A tryptophan on a helix of staphylococcal protein vraC sits amid the target site, a largely hydrophobic surface bordered by a strand whose backbone is open to hydrogen bonding. All structures and binding effects described here are computed, not measured.

Target sequence: MQHCSNVGHSETRMLIIDEFELQAYQASFHYAENDIPPLFFARFWHVFELFQPFITLPITLVETQVTQNAPLPKQPHVQATLTLLEATKIKHFERYRFEMNVNDVLTVHHTFIKQVKL

Starting nanobody, numbered sequentially like the target: QVQLVESGGGVVQTGDSLMLSCTVSGHISGIKTMGWFRQTPRKQREFVAAIRRSDDNTIYGNSVKGRFTVSRDNAKNMVYLRMNSLKPEDTAVYFCAVQLGPFLNPDALLLYVYWGQGTQVTVSS

Predicted starting complex, target first:
């Protein structure tokens, strides 16, 4: 299984929040102007080098868990850290789990599955 | 860096047909899946239909299967939604959206990274 050696590796990036894209997303999903929806950050996973090998794989997102312990500040830039938590082969599929931590107040866990031919 | 503009919405009667169009512009080379979603007030966006760019494979939400058809024109960078046998429950704002990766979740809302502003479809009794 490729990428097992990267488990525990992290990558930190400054994410650029486009105000017009945020406002459009808030209006589309009926969020208040001061409320940054956690799923807004799903647009950023592809900017991380740690995630690039997974963009070319036929993976399925099967779980997203969100934990938020404080409001996110409305700023044009926020720091985010992506960590590969798990890369495991389970019978007929591979499971990959990532954590994205945004500004130390928002944590998003993504679980992806790739089917494996035996 | 991708822009989506929907058109073709309007007010129609039960049983009518309507075709929505979506123009896709910008850095389109990475687009893998083009989809349609709809939303009524106070509800989550509902998956309607999607088409994969590489092979035109299509998938439909259960509530529209058999009535709606998604298609595209690669030369014009357009995606279409033909809606037949419209019902009052099809009344919604319809959104065009795209996925950049080869993910096998054409109905997964969070995998769509660029969205249009939406076009209103209203179906009268």
């Amino acid at each position: 299984m490729q990428h097992c050696s990267n488990v525990g590796h992290s990558e930190t990036r400054m994410l650029i929040i486009d105000e017009f894209e945020l406002q459009a997303y808030q209006a589309s999903f009926h969020y208040a102007e001061n409320d940054i929806p956690p799923l807004f950050f799903a647009r950023f996973w592809h900017v991380f080098e740690l995630f690039q090998p997974f963009i070319t794989l036929p993976i399925t997102l099967v779980e997203t868990q969100v934990t938020q312990n404080a409001p996110l500040p409305k700023q044009p830039h926020v720091q985010a850290t992506l960590t590969l938590l798990e890369a495991t082969k389970i019978k007929h599929f591979e499971r990959y789990r990532f954590e994205m931590n945004v500004n130390d107040v928002l944590t998003v866990h993504h679980t992806f599955i790739k089917q494996v031919k035996l | 860096q991708v822009q989506l503009v929907e058109s073709g919405g309007g007010v129609v009667q039960t049983g009518d047909s309507l075709m929505l169009s979506c123009t896709v512009s910008g850095h389109i080379s990475g687009i893998k899946t083009m989809g349609w979603f709809r939303q009524t007030p106070r509800k989550q966006r509902e998956f309607v239909a999607a088409i994969r760019r590489s092979d035109d494979n299509t998938i439909y939400g259960n509530s529209v299967k058999g009535r709606f058809t998604v298609s595209r024109d690669n030369a014009k960078n357009m995606v279409y939604l033909r809606m037949n046998s419209l019902k009052p429950e099809d009344t919604a704002v319809y959104f065009c959206a795209v996925q950049l990766g080869p993910f096998l979740n054409p109905d997964a809302l969070l995998l769509y990274v660029y969205w249009g502003q939406g076009t209103q479809v209203t179906v009268s009794s």

The binder engages mainly through CDR3, which follows target residues Ile55 to Leu61 and places its own Leu111 against the target's Trp45. Framework Arg45 of the binder meets target Ser28 and Phe29.

Changing binder Leu110 to Glu increases predicted affinity. This CDR3 side chain still lies against target Leu39 and Leu61 but now hydrogen-bonds to Thr64, a polar partner that leucine cannot satisfy. Binder Trp115 also gains contact with target Tyr25. This mutant becomes the working design, the basis for further substitutions and comparisons.

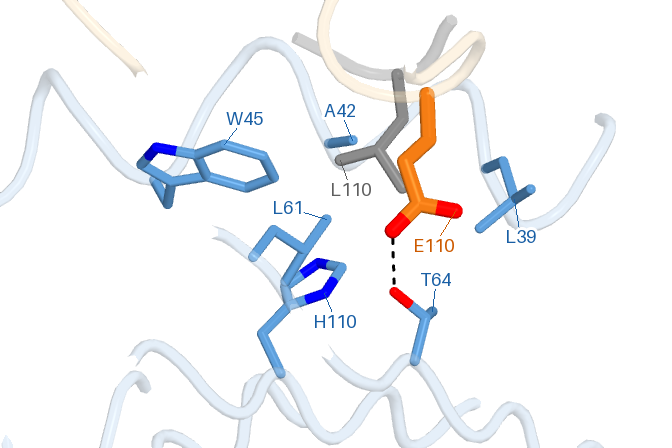
Leu110 to Glu, with the old side chain gray, the new one orange, and target residues including Leu39, Leu61 and Thr64 blue. Dashes in these pictures mark polar contacts in a single prediction; the text follows the consensus of the predictions, so the two can differ.

With Gly30 to Arg in CDR1, predicted binding is weaker. Glycine has no lasting contact, whereas arginine hydrogen-bonds to target His46. Despite this and other gains, binder Trp115 leaves target Tyr25, which may tip the balance. Glycine stays.

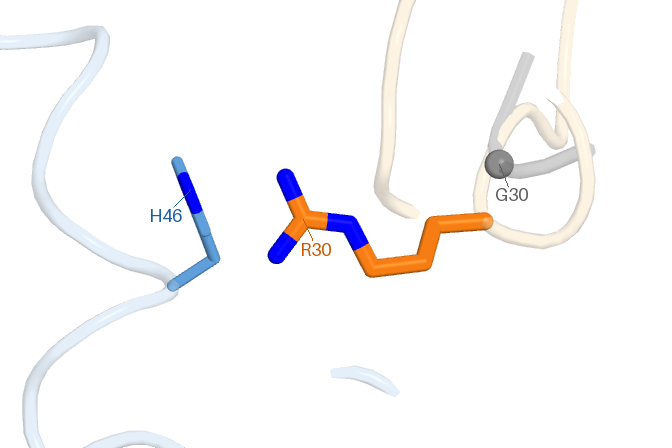
Gly30 to Arg, beside target His46.

Asn105 to Gln in CDR3 sharply decreases predicted affinity. Asparagine rests on target Thr60 and hydrogen-bonds to the Leu61 backbone. The mutant cannot be placed reliably; an extra methylene may push the amide past its partner.

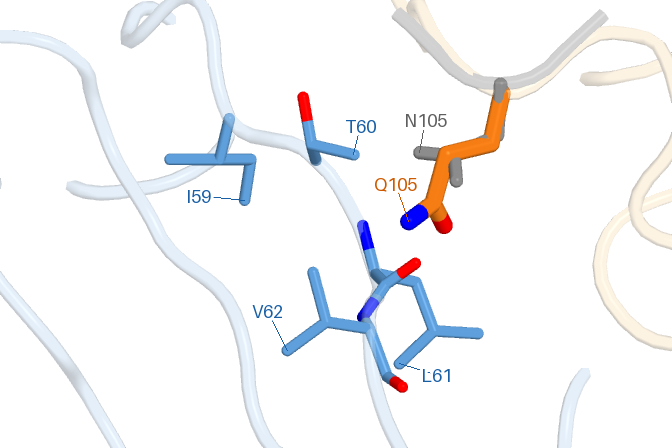
Asn105 to Gln, overlaid on the earlier pose, with target Thr60 and Leu61.

The modelled interaction gets much weaker when Glu110 to Ser accompanies Val113 to Asp in CDR3. Glutamate bonds to target Thr64, and valine meets target Arg43 through both side chain and backbone. The new arrangement is uncertain, and either serine's shorter reach or lost valine packing could be responsible.

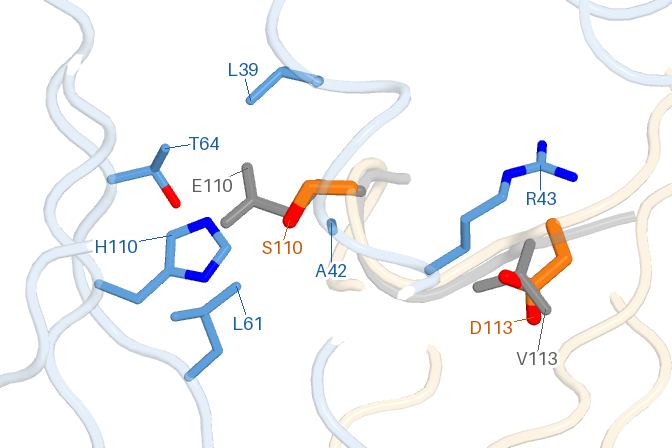
Glu110 to Ser and Val113 to Asp, near target Arg43, Leu61 and Thr64.

Pairing Phe103 to Met with Glu110 to Phe makes predicted binding far weaker, leaving no dependable model of the complex. The pair removes a CDR3 ring from among target Trp45, Phe51, Ile59 and Phe112, along with the carboxylate that bonds to target Thr64. Both losses may matter.

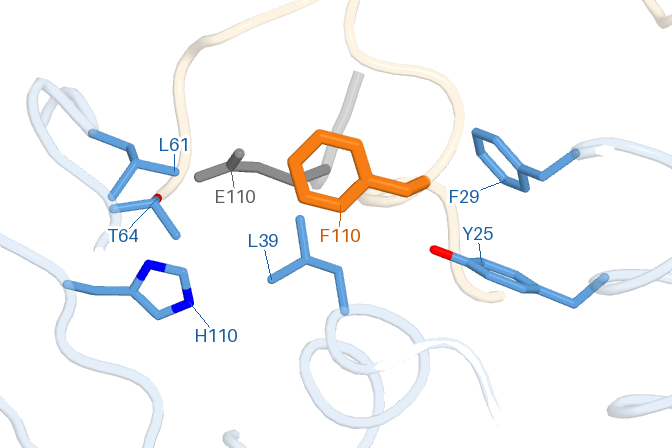
Glu110 to Phe, with target Leu39, Leu61 and Thr64.

Gly30 to Arg with Lys32 to Tyr decreases predicted affinity. Both CDR1 positions, previously without stable contacts, now engage: arginine reaches target His46 and Gln52, while tyrosine lies on target Ile55 and bonds to the Leu57 and Ile59 backbone. However, the binder shifts, separating its Arg45 from target Ser28 and its Pro102 from target Ile55, which may outweigh the gains.

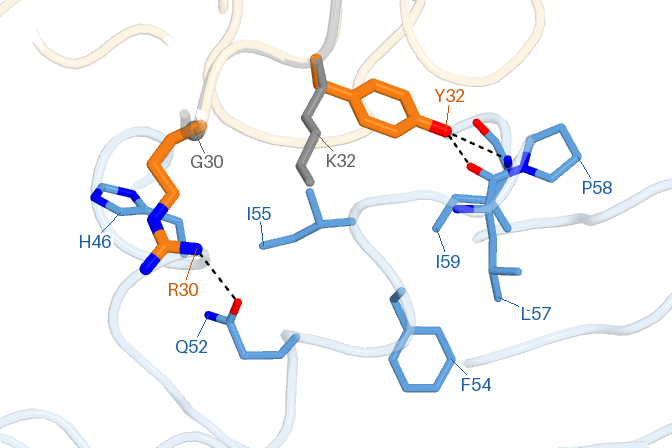
Gly30 to Arg and Lys32 to Tyr, with the old binder overlaid on the new pose, near target His46, Gln52 and Ile55.

For Phe103 to Met alone, the modelled interaction gets weaker. Methionine keeps target Trp45 and Phe112 and adds Leu61, but loses Phe51 and Ile59. The binder moves, giving up bonds to target Glu21 and Ser28. A flexible chain probably fills this pocket less well than a ring.

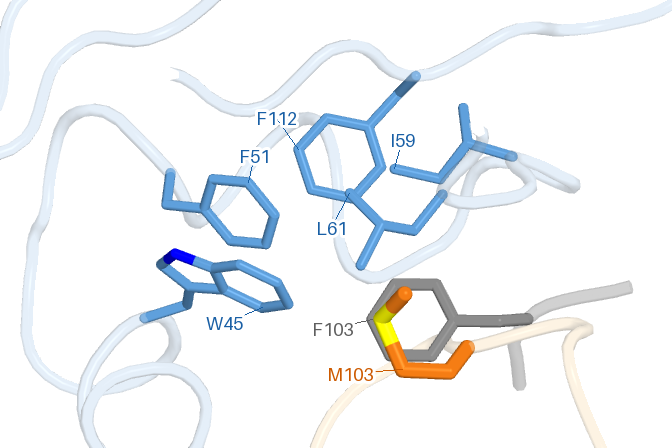
Phe103 to Met, among target Trp45, Phe51, Ile59, Leu61 and Phe112.

Phe103 to Glu greatly decreases predicted affinity. No reliable binding geometry emerges, consistent with the cost of burying a charge where the ring meets hydrophobic side chains.

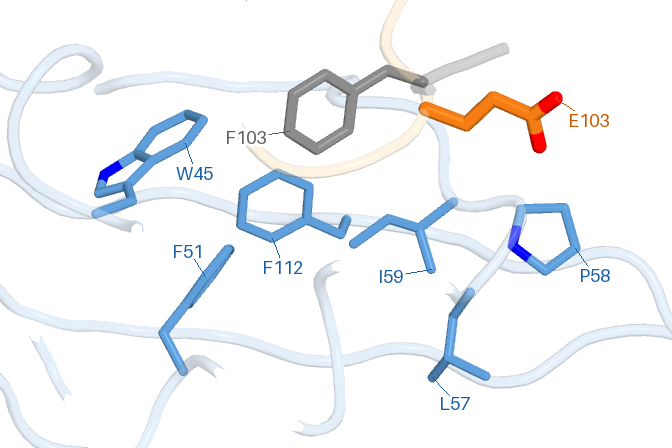
Phe103 to Glu, among target Trp45, Phe51, Ile59 and Phe112.

Predicted binding is much weaker with Leu100 to Met in CDR3. Leucine leans on target His46, and the mutant's placement is uncertain. That contact does not readily explain so large an effect.

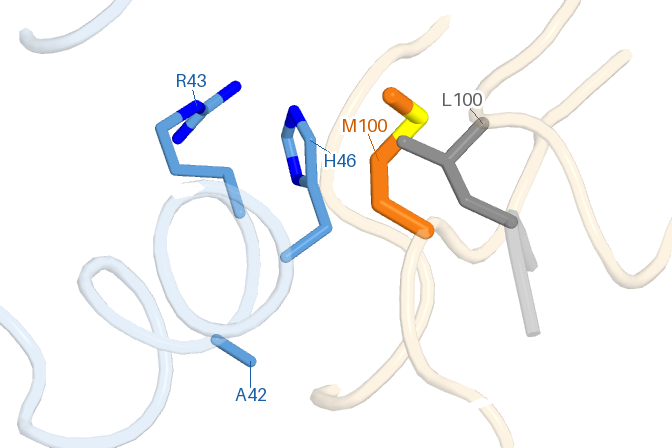
Leu100 to Met, near target Ala42, Arg43 and His46.

Combining Leu104 to Asn, Glu110 to Leu and Leu111 to Phe in CDR3 makes the modelled interaction far weaker. The original residues meet target Pro58 and Ile59, Thr64, and Trp45, respectively. Without a trustworthy structure, lost packing, a lost hydrogen bond and crowding all remain possible causes.

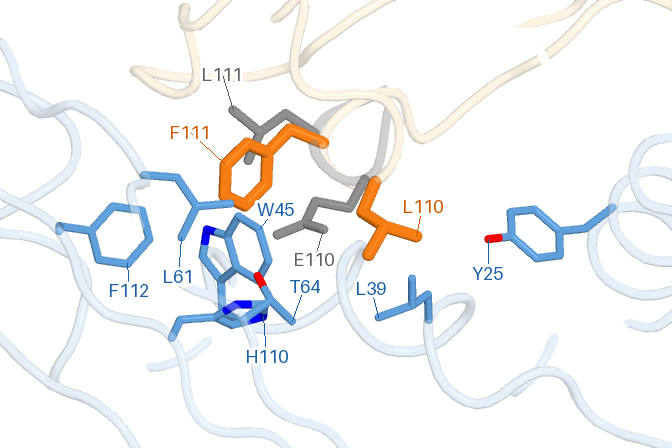
Glu110 to Leu and Leu111 to Phe, overlaid on the earlier pose, with target Trp45, Leu61 and Thr64.

Predicted affinity decreases steeply for Asn105 to His with Leu111 to Phe. Both original side chains contact target Leu61, where larger rings may not fit, although the mutant's own contacts are unresolved.

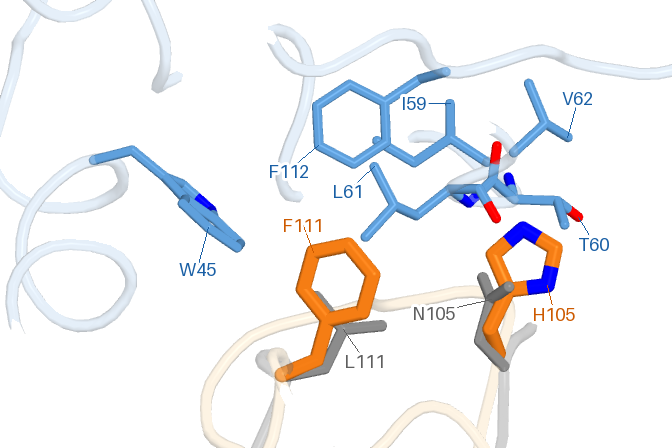
Asn105 to His and Leu111 to Phe, overlaid on the earlier pose, with target Trp45, Thr60 and Leu61.

A mutant carrying Leu104 to Phe, Val113 to Leu and Tyr114 to Phe has much weaker predicted binding and no well-defined orientation. It adds bulk near target Pro58 and Arg43 and deletes the CDR3 hydroxyl that presumably bonds to target Glu21. These effects cannot be separated.

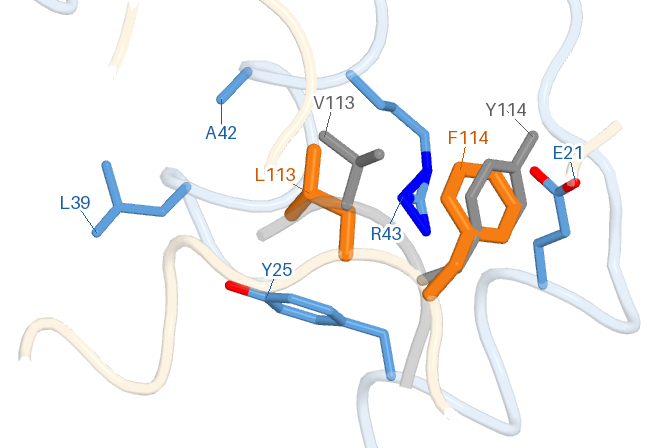
Val113 to Leu and Tyr114 to Phe, near target Glu21, Tyr25 and Arg43.

With Leu104 to Val, Val113 to Ile and Tyr114 to Ile, the modelled interaction gets much weaker. Isoleucine cannot replace tyrosine's hydrogen bond to target Glu21, and the reshaped side chains may fit target Pro58 and Arg43 poorly, but the model is too uncertain to tell.

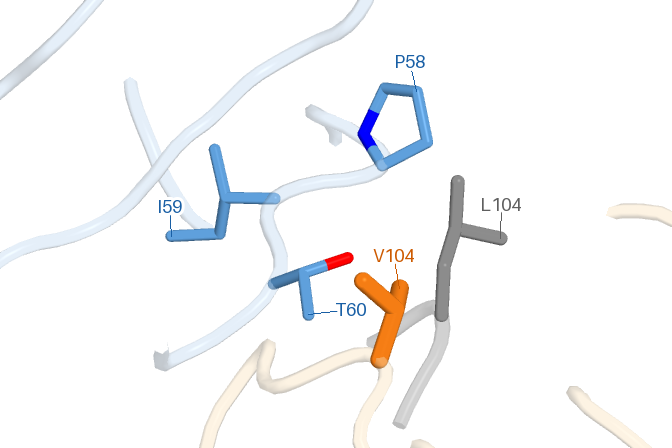
Leu104 to Val, beside target Pro58, Ile59 and Thr60.

Asn105 to Asp causes a large decrease in predicted affinity, and the binder finds no settled position. Aspartate keeps asparagine's shape but adds charge and cannot donate a side-chain hydrogen bond. Together with the glutamine result, this suggests that the target's Leu61 backbone needs a donor at just the distance asparagine provides.

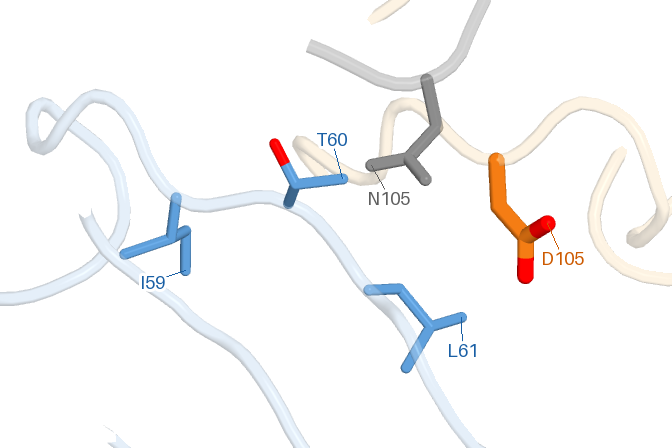
Asn105 to Asp, beside target Ile59, Thr60 and Leu61.

After Leu111 to Ile, predicted binding is far weaker. Leucine nestles against target Trp45 and Leu61, whereas isoleucine's contacts cannot be assigned. Since the two are isomers, shape probably matters here beyond hydrophobicity. The working design still carries only Glu110 as a change.

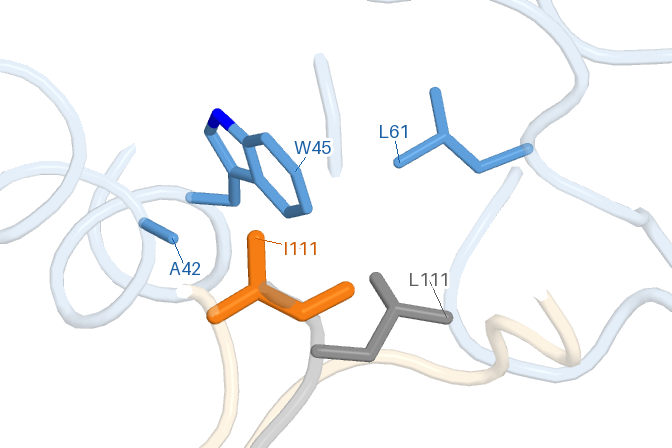
Leu111 to Ile, with target Ala42, Trp45 and Leu61.

Together, Lys32 to Tyr, Asn57 to Ser and Pro102 to Asn greatly increase predicted affinity. Where proline simply rests on target Ile55, asparagine makes a backbone-to-backbone hydrogen bond with it and also bonds to the target's Thr56 backbone. Proline lacks a backbone NH, so replacing it plausibly helps CDR3 pair with this target loop. Tyrosine adds packing on target Ile55 that lysine lacks, while CDR2 position 57 makes no persistent contact in either form. No substitution can be credited alone, and all three enter the working design.

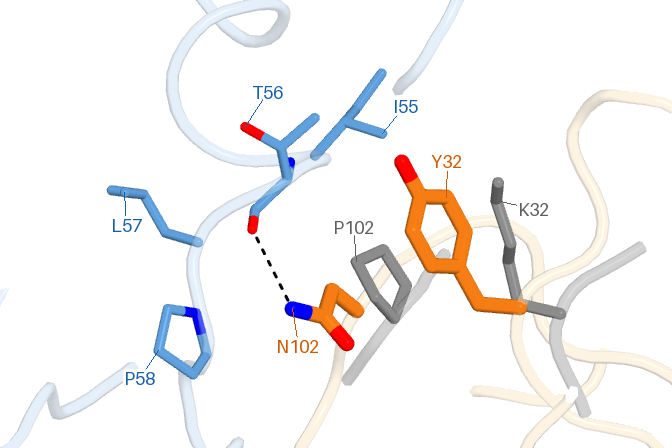
Pro102 to Asn and Lys32 to Tyr, along target Ile55, Thr56, Leu57 and Pro58.

The modelled interaction gets stronger with Gly30 to Arg and Leu104 to Gln, and both are kept. Arginine again supplies a hydrogen bond to target His46. Glutamine preserves leucine's packing against target Pro58 and Ile59 and its backbone pairing with Ile59. Because Arg30 is unfavorable in the earlier background, the gain may come from glutamine or from arginine's new surroundings.

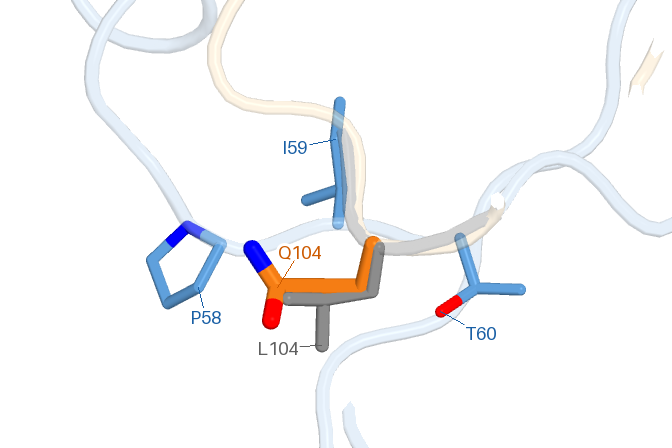
Leu104 to Gln, beside target Pro58, Ile59 and Thr60.

Gly101 to Phe in CDR3 makes predicted binding much weaker and is not retained. Glycine only grazes target Ile55, while the ring reaches Trp45, His46, Phe51 and Ile55, and binder Asn102 gains a backbone bond to target Ile59. These added contacts do not explain the loss; the loop may need glycine's conformational freedom.

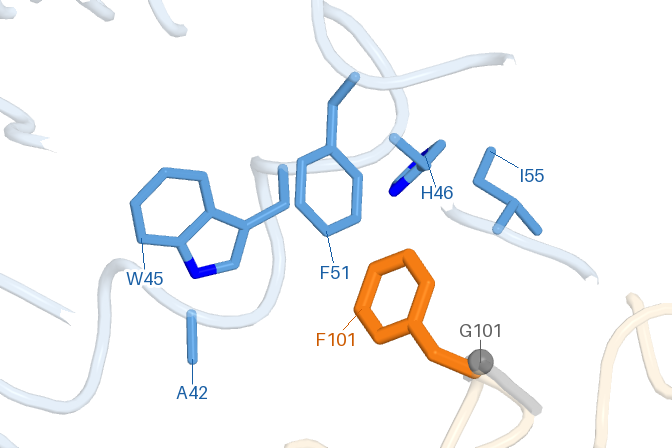
Gly101 to Phe, among target Trp45, His46, Phe51 and Ile55.

The best design overall carries Arg30, Tyr32, Ser57, Asn102, Gln104 and Glu110. Its interface is modelled with confidence, and its predicted binding is far stronger than that of the starting nanobody.

Final sequence: QVQLVESGGGVVQTGDSLMLSCTVSGHISRIYTMGWFRQTPRKQREFVAAIRRSDDSTIYGNSVKGRFTVSRDNAKNMVYLRMNSLKPEDTAVYFCAVQLGNFQNPDALELYVYWGQGTQVTVSS

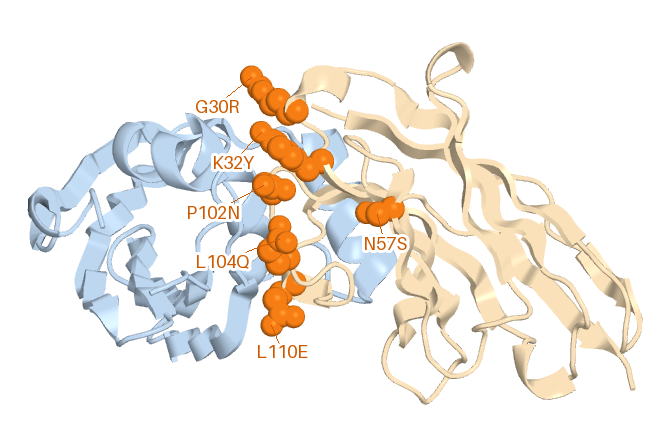
The final complex, with the target pale blue, the binder pale orange and the substituted side chains as orange spheres.

Against vraC, the predictions favor a CDR3 that combines closely fitted hydrophobic side chains with hydrogen bonds to the target backbone from Ile55 to Leu61. On the binder, that means an aromatic ring at 103 and leucine at 111 against target Trp45, leucine at 100, glycine at 101, asparagine's short amide at 105, and glutamate at 110 to reach target Thr64. Binder Asn102, Tyr32, Gln104 and Arg30 are favored in combination, while Val113 and Tyr114 seem worth keeping, though neither is tested alone. The binder's framework Arg45 and Trp115 complete the interface around target Tyr25, Ser28 and Phe29. The predictions disfavor negative charge at binder positions 103 and 105, a bulky ring at 101, and even the conservative replacements tried at 100, 105 and 111.